The target is a bacterial endoribonuclease, and the binder is a nanobody, numbered sequentially along its chain.

Target sequence: MEIVNPPGWAKPLGYNNGVKATGTFLAVAGQVGWDKDSKLVGDDFVKQFAQALQNVVDVVKAAGGKAENIVRLAIFIGSKDEYNASLKALGPEYRRIMGKHFPAMTCLQVAGFVEAGAKVEIEGFAVL

Starting nanobody: QVQLQESGGGLVQAGGSLRLSCAVSGSVSDLYEMGWYRQAPGKQREFVASIDDDGDTDYRDSVKGRFTISRDNAKNTVYLQMNSLKPEDTAVYYCNAFDDAFVFRPNGYGYWGQGTQVTVSS

The two are predicted to dock like this:
């Protein structure tokens, strides 16, 4: 796996501009912050984010991989204001789940989620 | 409240050396990453070097091998040893710190010092 940031570009904070890898491609469906029984872990944004991210990693682990195999995350949030207000709480949760692994990323506010009560949805791509 | 204060700037001839210091005071128990940025007149602020809480470092390509970042956790201080200085290193150098380990941030996020001038004469 190779991190790709064009020379002379600004340092990315909490992501990388590209990840190059060879192997078996694994697409991970969008994960909301729900448990194994499809029940949301509450209405707290940080808890939903952590659970959604853990769900992505758990799918990768079920395929025989680990968080470091994730090459891209797409993070969809319900509120930019809530996300920005939560950064101090999100950092420890991300590090606990992903360690120091920062894949290529998208983070976007969306108009809504199909799952009622969801505040975040995360999809991923891994290469095993 | 977290406050960052840079020192150690000055005027130096090309090929010379300077050591910048940044003392961090206030509620600093959760700092994950500290670093240095610089801004020359009429240019955008640019990344120079960073060091995280595990001691892992990163550098702008143009300073690799010339600059060394280090951190003294007992003094809550980050240092930038700048060797083999060039006129293009002339800038105001800013200390920066983050108290979180995450993720997509706006430019300018985190705690910032007031800057120290480094001038490299040819």
């Amino acid at each position: 796996m190779e991190i790709v940031n064009p020379p002379g570009w600004a340092k990315p904070l909490g992501y990388n501009n590209g990840v190059k890898a060879t192997g078996t491609f694994l697409a991970v469906a969008g994960q909301v912050g729900w448990d194994k029984d499809s029940k949301l872990v509450g209405d707290d944004f940080v808890k939903q984010f952590a659970q959604a991210l853990q769900n992505v990693v758990d799918v990768v682990k079920a395929a025989g991989g680990k968080a470091e195999n994730i090459v891209r995350l797409a993070i969809f949030i319900g509120s930019k204001d809530e996300y920005n207000a939560s950064l101090k709480a999100l950092g420890p949760e991300y590090r606990r789940i992903m360690g120091k692994h920062f894949p290529a990323m998208t983070c976007l506010q969306v108009a809504g989620f199909v799952e009622a009560g969801a505040k975040v949805e995360i999809e991923g791509f891994a290469v095993l | 409240q977290v406050q960052l204060q840079e020192s150690g700037g000055g005027l130096v001839q090309a090929g010379g050396s300077l050591r910048l210091s940044c003392a961090v005071s206030g509620s600093v128990s959760d700092l994950y990453e500290m670093g240095w940025y610089r801004q020359a007149p009429g240019k955008q602020r640019e990344f120079v070097a960073s060091i995280d809480d595990d001691g892992d470092t990163d550098y702008r390509d143009s300073v690799k091998g010339r600059f060394t970042i280090s951190r003294d956790n007992a003094k809550n201080t980050v240092y930038l040893q700048m060797n083999s200085l060039k006129p293009e290193d002339t800038a105001v150098y800013y200390c920066n710190a983050f108290d979180d380990a995450f993720v997509f941030r706006p430019n300018g996020y985190g705690y910032w010092g007031q800057g120290t001038q480094v001038t490299v004469s040819s």

All structures here are computed rather than measured, as is every verdict on whether a change strengthens, weakens or preserves binding.

## Variant 1

The starting nanobody is the template. In it, Tyr32 of CDR1 grazes target Pro92 and Arg95, Asp52 of CDR2 forms a salt bridge with target Lys100, and Phe98 of CDR3 rests on target Leu13. Should p.Tyr32Gly/p.Asp52Glu/p.Phe98Leu bind worse than the template?

Prediction: Yes, worse.

No reliable binding pose emerges, so the new contacts are unknown. Glutamate keeps the charge, but its extra length may misplace it.

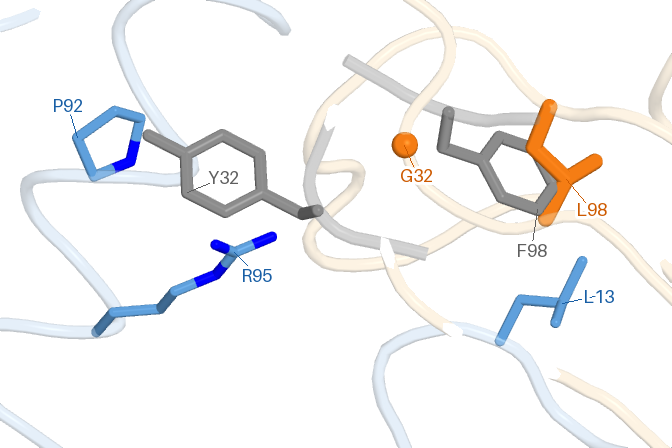
p.Phe98Leu and p.Tyr32Gly near target Leu13, Pro92 and Arg95, with old side chains gray, new ones orange and target residues blue. Here and below, any dashes link polar atoms that lie close in one sampled model; the text follows the consensus of the predictions, so the two can differ.

## Variant 2

Binder Asp52 and Asp56 both pair with target Lys100, while binder Phe98 lies against target Leu13. Is p.Asp52Ala/p.Asp56Ala/p.Phe98Ile an upgrade?

Prediction: No, a downgrade.

The complex is too uncertain to read. Alanine cannot form salt bridges, so CDR2 probably loses part of its attraction to the lysine.

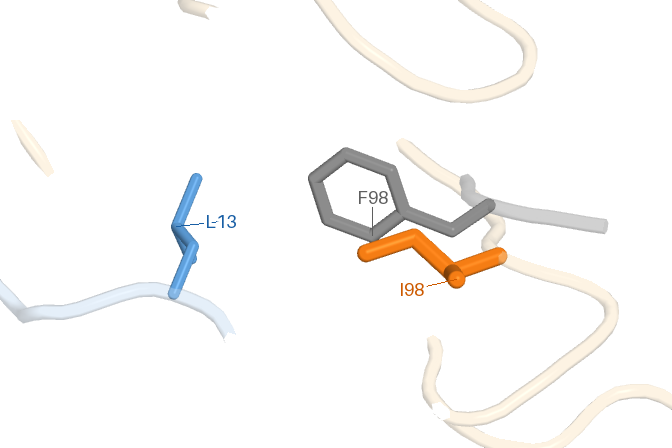
p.Phe98Ile beside target Leu13.

## Variant 3

Binder Asp54 pairs with target Arg95 and shares target Lys100 with binder Asp52. In CDR3, Phe102 sits against target Phe49 and Tyr94. Can p.Asp52Ser/p.Asp54Asn/p.Phe102Val be regarded as beneficial for engaging the target?

Prediction: No, it is detrimental.

No dependable pose is found. Serine and asparagine can hydrogen-bond but carry no charge, which may suit this basic patch poorly. The valine's share cannot be separated out.

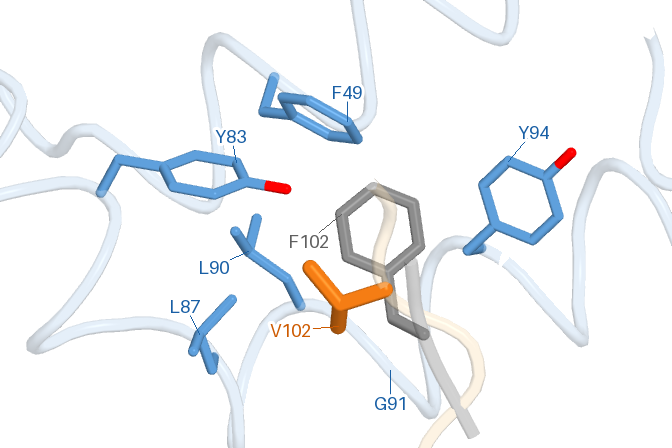
p.Phe102Val among target Phe49, Leu87, Leu90 and Tyr94.

## Variant 4

Binder Asp52 and Asp54 meet target Lys100, the latter also reaching target Arg95, and Tyr109 of CDR3 leans on target Leu87. Is p.Asp52Glu/p.Asp54Trp/p.Tyr109Leu affinity-enhancing, affinity-reducing or affinity-neutral?

Prediction: Affinity-reducing.

The binding mode is unresolved. Tryptophan puts bulk where a small acid was, and the recurrence of Glu52 in a weaker variant suggests that charge alone may not suffice there.

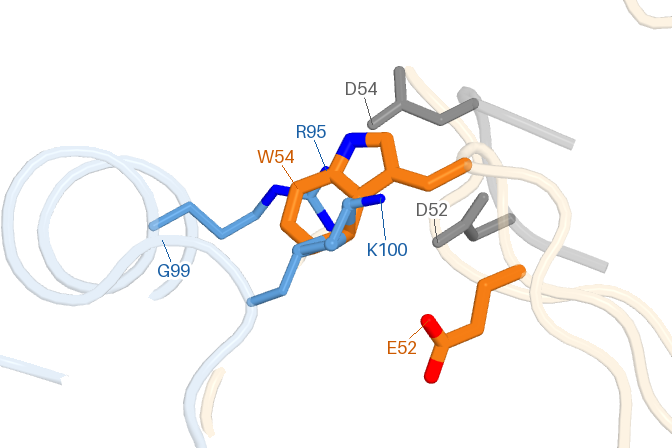
p.Asp54Trp and p.Asp52Glu near target Arg95 and Lys100.

## Variant 5

Binder Asp52 pairs with target Lys100. In CDR3, Phe102 contacts target Phe49 and Tyr94, and Arg105 brushes target Leu13 and Leu87. Could p.Asp52Gly/p.Phe102Val/p.Arg105Gly cost the binder some of its grip?

Prediction: Yes, the grip loosens.

There is no trustworthy pose to inspect. Every weaker variant so far replaces Asp52, making that loss a plausible common cause.

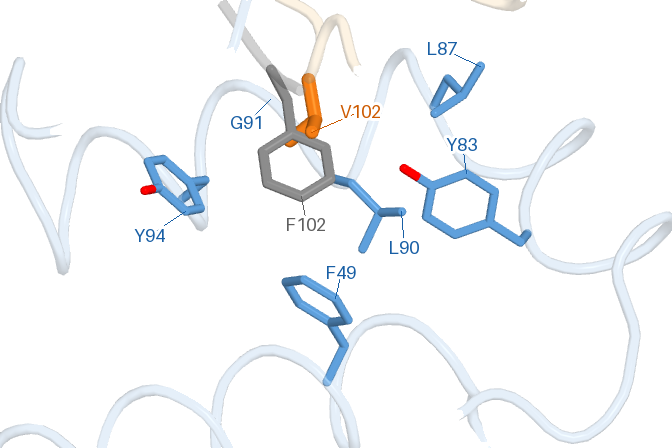
p.Phe102Val with target Phe49, Tyr83, Gly91 and Tyr94.

## Variant 6

In CDR3, Phe102 touches target Phe49 and Tyr94, and Val103 also meets that tyrosine. Binder Phe104 lies on target Tyr15, Met105 and Thr106, with a backbone hydrogen bond to target Tyr83. Binder Asp54 bridges target Arg95 and Lys100. Does p.Asp54Asn/p.Phe102Arg/p.Val103Tyr/p.Phe104Leu leave binding increased, decreased or unchanged?

Prediction: Greatly decreased.

The variant cannot be placed with confidence. Tyrosine may be too large for position 103, and leucine lacks the flat ring that covered the target from position 104.

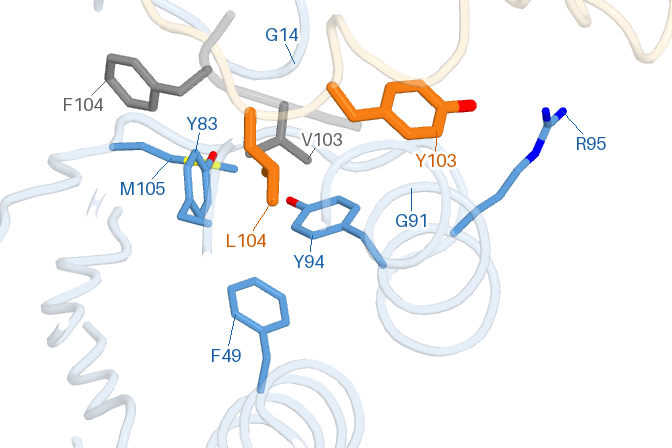
p.Val103Tyr and p.Phe104Leu near target Phe49, Tyr83, Tyr94 and Met105.

## Variant 7

In CDR2, Ser50 skims target Lys11 and Asp52 pairs with target Lys100. In CDR3, Asp100 grazes target Leu87 and Lys88, and Phe102 meets target Phe49 and Tyr94. Should p.Ser50Arg/p.Asp52Asn/p.Asp100Lys/p.Phe102Tyr bind worse than the template?

Prediction: Yes, far worse.

No convincing pose results. Removing acids and adding bases opposite the target's lysines probably turns attraction into repulsion.

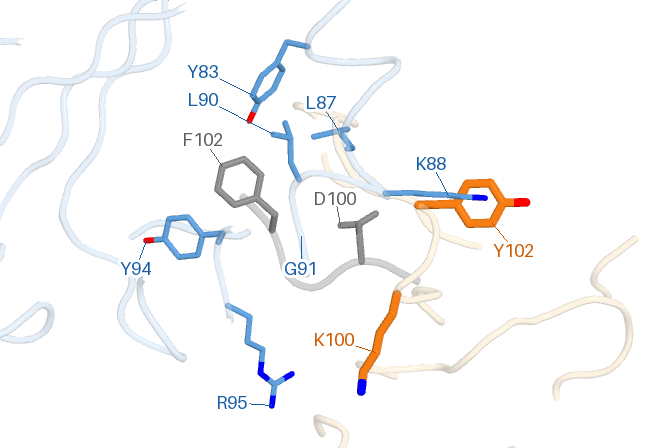
p.Phe102Tyr and p.Asp100Lys, laid onto the template's pose, near target Leu87, Lys88 and Tyr94.

## Variant 8

Binder Asp54 pairs with target Arg95 and Lys100, Asp99 of CDR3 with target Lys88, and binder Val103 touches target Tyr94. Is p.Asp54Ala/p.Asp99Leu/p.Val103Pro an upgrade?

Prediction: No, more of a sidegrade, so the template stays.

Ala54 only brushes target Lys100, and Leu99 makes no lasting contact. Pro103, however, nestles against target Ile75, Tyr94 and Met105 and forms a backbone hydrogen bond to target Tyr83. Binder Tyr32, Asp100 and Ala101 also settle against target Arg95, Pro92 and Phe102, respectively. The added packing may offset the lost salt bridges, so neither Asp54 nor Asp99 appears indispensable.

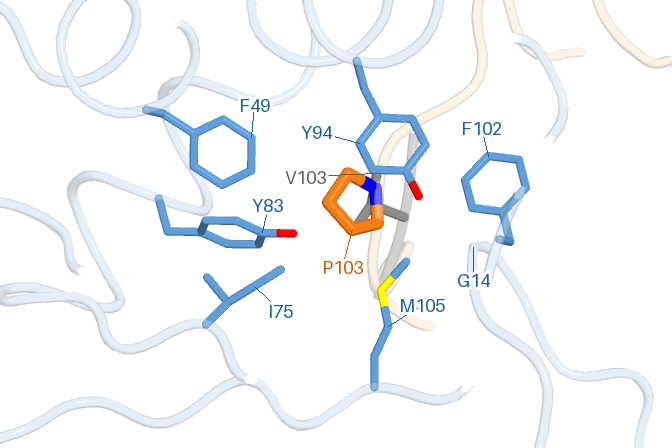
p.Val103Pro among target Ile75, Tyr83, Tyr94 and Met105.

## Variant 9

Binder Tyr32 lightly touches target Pro92 and Arg95, binder Phe98 rests on target Leu13, and binder Val103 on target Tyr94. Can p.Tyr32Gly/p.Phe98Thr/p.Val103Ile be regarded as beneficial?

Prediction: No, it is roughly inconsequential, and the template stays.

Gly32 and Thr98 have no steady contact, while Ile103 reaches target Phe49, Tyr83, Leu90 and Tyr94. Better filling of this hydrophobic pocket may balance the lost rings. That both rings can go also strengthens the suspicion against Glu52 in variant 1.

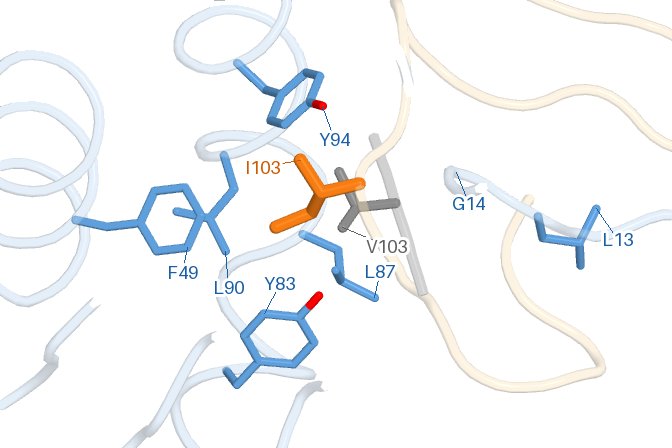
p.Val103Ile among target Phe49, Tyr83, Leu90 and Tyr94.

## Variant 10

Binder Ser50 lies at the edge of target Lys11, binder Asp54 pairs with target Arg95 and Lys100, and binder Asp99 with target Lys88. Is p.Ser50Pro/p.Asp54Pro/p.Asp99Glu affinity-enhancing, affinity-reducing or affinity-neutral?

Prediction: Strongly affinity-reducing.

The pose is uncertain. Since variant 8 tolerates losing both aspartates, a likelier cause is that the prolines, which restrict the backbone and remove its hydrogen-bond donors, distort CDR2.

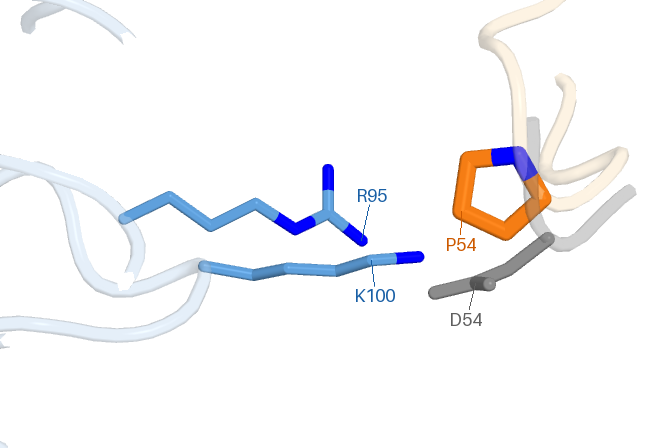
p.Asp54Pro beside target Arg95 and Lys100.

## Variant 11

In CDR2, Asp52 pairs with target Lys100 and Asp58 with target Lys11. In CDR3, Tyr109 leans on target Leu87 and Tyr111 hydrogen-bonds to target Lys88. Could p.Asp52Gly/p.Asp58Ser/p.Tyr109Arg/p.Tyr111Leu cost the binder some of its grip?

Prediction: Yes, the grip loosens greatly.

No credible complex emerges. The mutations remove polar partners from the target's lysines and add a positive charge, which probably suits this surface badly.

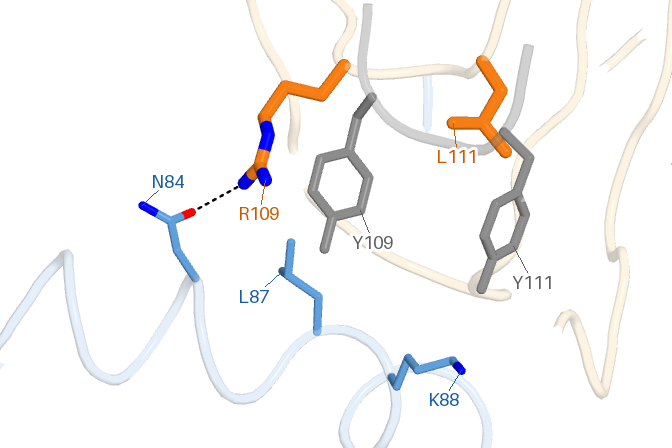
p.Tyr109Arg and p.Tyr111Leu near target Asn84, Leu87 and Lys88.

## Variant 12

In CDR3, Asp100 grazes target Leu87 and Lys88, and Ala101 grazes target Gly91 and Arg95. Binder Phe102 contacts target Phe49 and Tyr94, while binder Phe104 covers target Tyr15, Met105 and Thr106. Does p.Asp100Val/p.Ala101Asp/p.Phe102Arg/p.Phe104Tyr leave binding increased, decreased or unchanged?

Prediction: Increased, and this variant becomes the template.

Val100 packs against target Leu87 and Lys88, while Asp101 sits on target Gly91 and gains a salt bridge to target Arg95. Tyr104 meets target Tyr15 and Cys107, keeping the backbone hydrogen bond to target Tyr83. Arg102 lies on the target's own Phe102, though close to the like charge of target Lys11. Binder Val103 gains target Leu90 and Gly91, and binder Asp99 loses its packing against target Lys88.

The loop plausibly matches the target better, with a nonpolar group facing leucine and an acid facing arginine, but no mutation can be credited alone. Arg102 also appears in variant 6, so its value may depend on its neighbours.

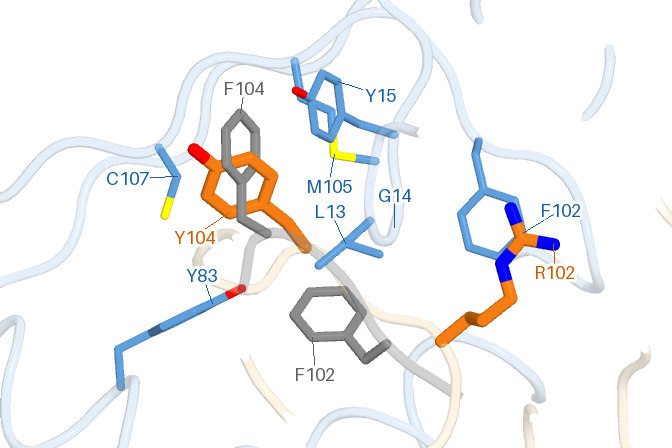
p.Phe104Tyr and p.Phe102Arg near target Tyr15, Tyr83, Phe102 and Cys107.

## Variant 13

In the new template, Asp30 of CDR1 makes no steady contact and Phe98 rests on target Leu13. Binder Arg105 now lies against target Leu13 and Leu87, with a backbone-to-backbone hydrogen bond to the former. Should p.Asp30Lys/p.Phe98Tyr/p.Arg105Gly bind worse than the template?

Prediction: No, it should bind better, and it becomes the template.

Lys30 makes no steady contact either, Tyr98 keeps target Leu13, and Gly105 only skims target Tyr83 and Leu87. Elsewhere, binder Glu33 gains a salt bridge to target Lys11 and binder Pro106 settles on target Asn84. Glycine may let the loop reseat itself. It also occurs in the weaker variant 5, but on the earlier template and without Asp52.

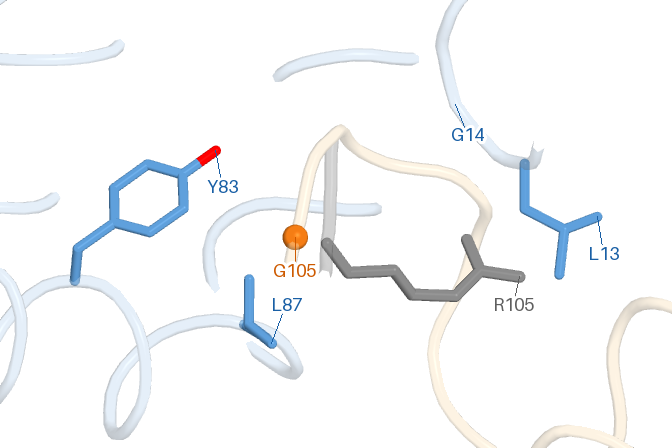
p.Arg105Gly near target Leu13, Tyr83 and Leu87.

## Variant 14

Glu33 of CDR1 pairs with target Lys11. In CDR3, Val103 touches target Gly91 and Tyr94, and Asn107 has no lasting contact. Is p.Glu33Asp/p.Val103Ile/p.Asn107Gly an upgrade?

Prediction: Yes, an upgrade, and it is carried forward as the template.

Asp33 gives up the salt bridge and just brushes target Leu13, while Gly107 stays out of steady contact. Ile103 spreads across target Leu87, Leu90, Gly91 and Tyr94. Fuller hydrophobic packing is a plausible reason, consistent with variant 9, where the same isoleucine may have offset losses elsewhere.

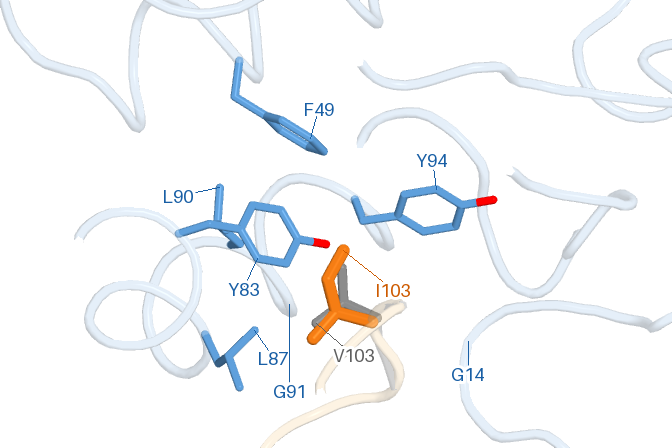
p.Val103Ile among target Leu87, Leu90, Gly91 and Tyr94.

## Variant 15

In CDR2, Asp53 pairs with target Arg95 and Asp56 with target Lys100. Binder Ile103 lies against target Leu87, Leu90, Gly91 and Tyr94. Can p.Asp53Glu/p.Asp56His/p.Ile103Val be regarded as beneficial?

Prediction: No, it is highly detrimental.

No reliable pose remains. Valine served in earlier templates, so the CDR2 mutations are more suspect: histidine removes a negative charge and glutamate displaces another.

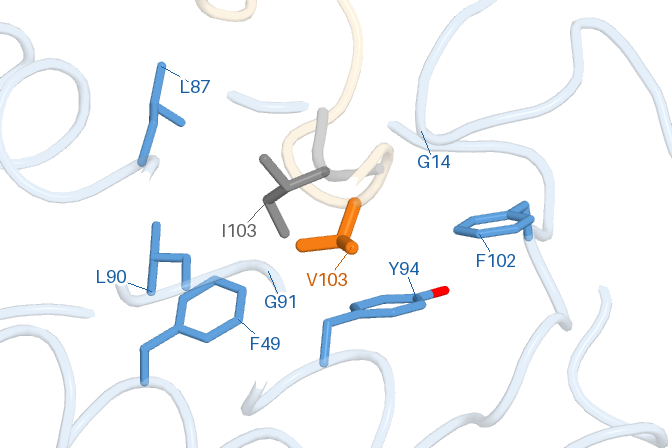
p.Ile103Val near target Leu87, Leu90, Gly91 and Tyr94.

## Variant 16

Binder Asp54 and Asp56 pair with target Lys100, the former also with target Arg95. Binder Tyr98 rests on target Leu13, and binder Tyr104 covers target Tyr15, Met105 and Cys107, with its backbone bonded to target Tyr83. Is p.Asp54Trp/p.Asp56Arg/p.Tyr98Leu/p.Tyr104Gly affinity-enhancing, affinity-reducing or affinity-neutral?

Prediction: Strongly affinity-reducing.

The complex cannot be modelled with confidence. Arg56 probably repels the target lysine, and Gly104 has no side chain to replace the ring.

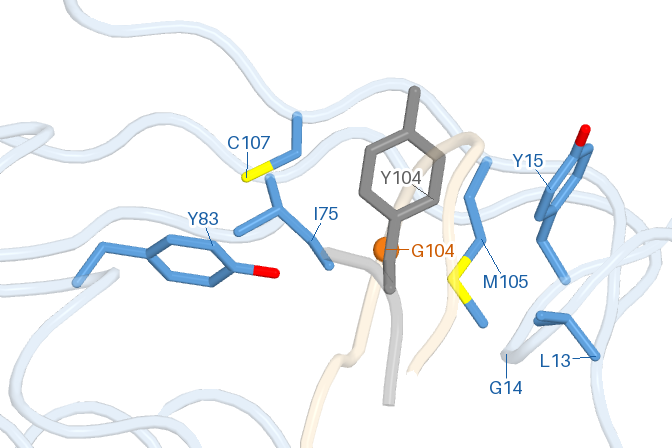
p.Tyr104Gly near target Tyr15, Tyr83, Met105 and Cys107.

## The resulting design

The best design is variant 14, which retains the mutations of variants 12 and 13. It has a confidently modelled interface and is predicted to bind far better than the starting nanobody.

Final sequence: QVQLQESGGGLVQAGGSLRLSCAVSGSVSKLYDMGWYRQAPGKQREFVASIDDDGDTDYRDSVKGRFTISRDNAKNTVYLQMNSLKPEDTAVYYCNAYDVDRIYGPGGYGYWGQGTQVTVSS

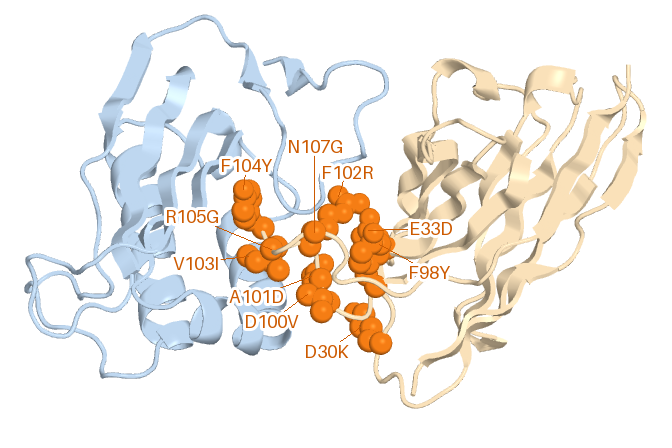
The whole final complex, with the target pale blue, the binder pale orange and side chains that differ from the start as orange spheres.

## What this target wants

The predictions favor an acidic CDR2, with Asp52, Asp53, Asp54 and Asp56 facing target Arg95 and Lys100. Binder Asp58 and framework Phe47 meet target Lys11. Every variant that replaces Asp52 or Asp56 is predicted to bind worse, though always alongside other mutations, whereas Asp54 can give way to alanine in one combination.

In CDR3, they favor a medium-sized hydrophobic residue such as Ile103 against target Leu87, Leu90, Gly91 and Tyr94, followed by an aromatic ring at 104 over target Tyr15, Met105 and Cys107. Support comes from nonpolar Val100 on target Leu87, acidic Asp99 and Asp101 opposite target Lys88 and Arg95, and Tyr98 and Tyr109 on target Leu13. Position 102 need not be aromatic, and glycine is accepted at 105.

The predictions argue against lengthening the CDR2 aspartates, putting prolines, bulky residues or positive charges in that loop, and removing the ring at 104. Because mutations always come in groups here, these preferences remain inferences.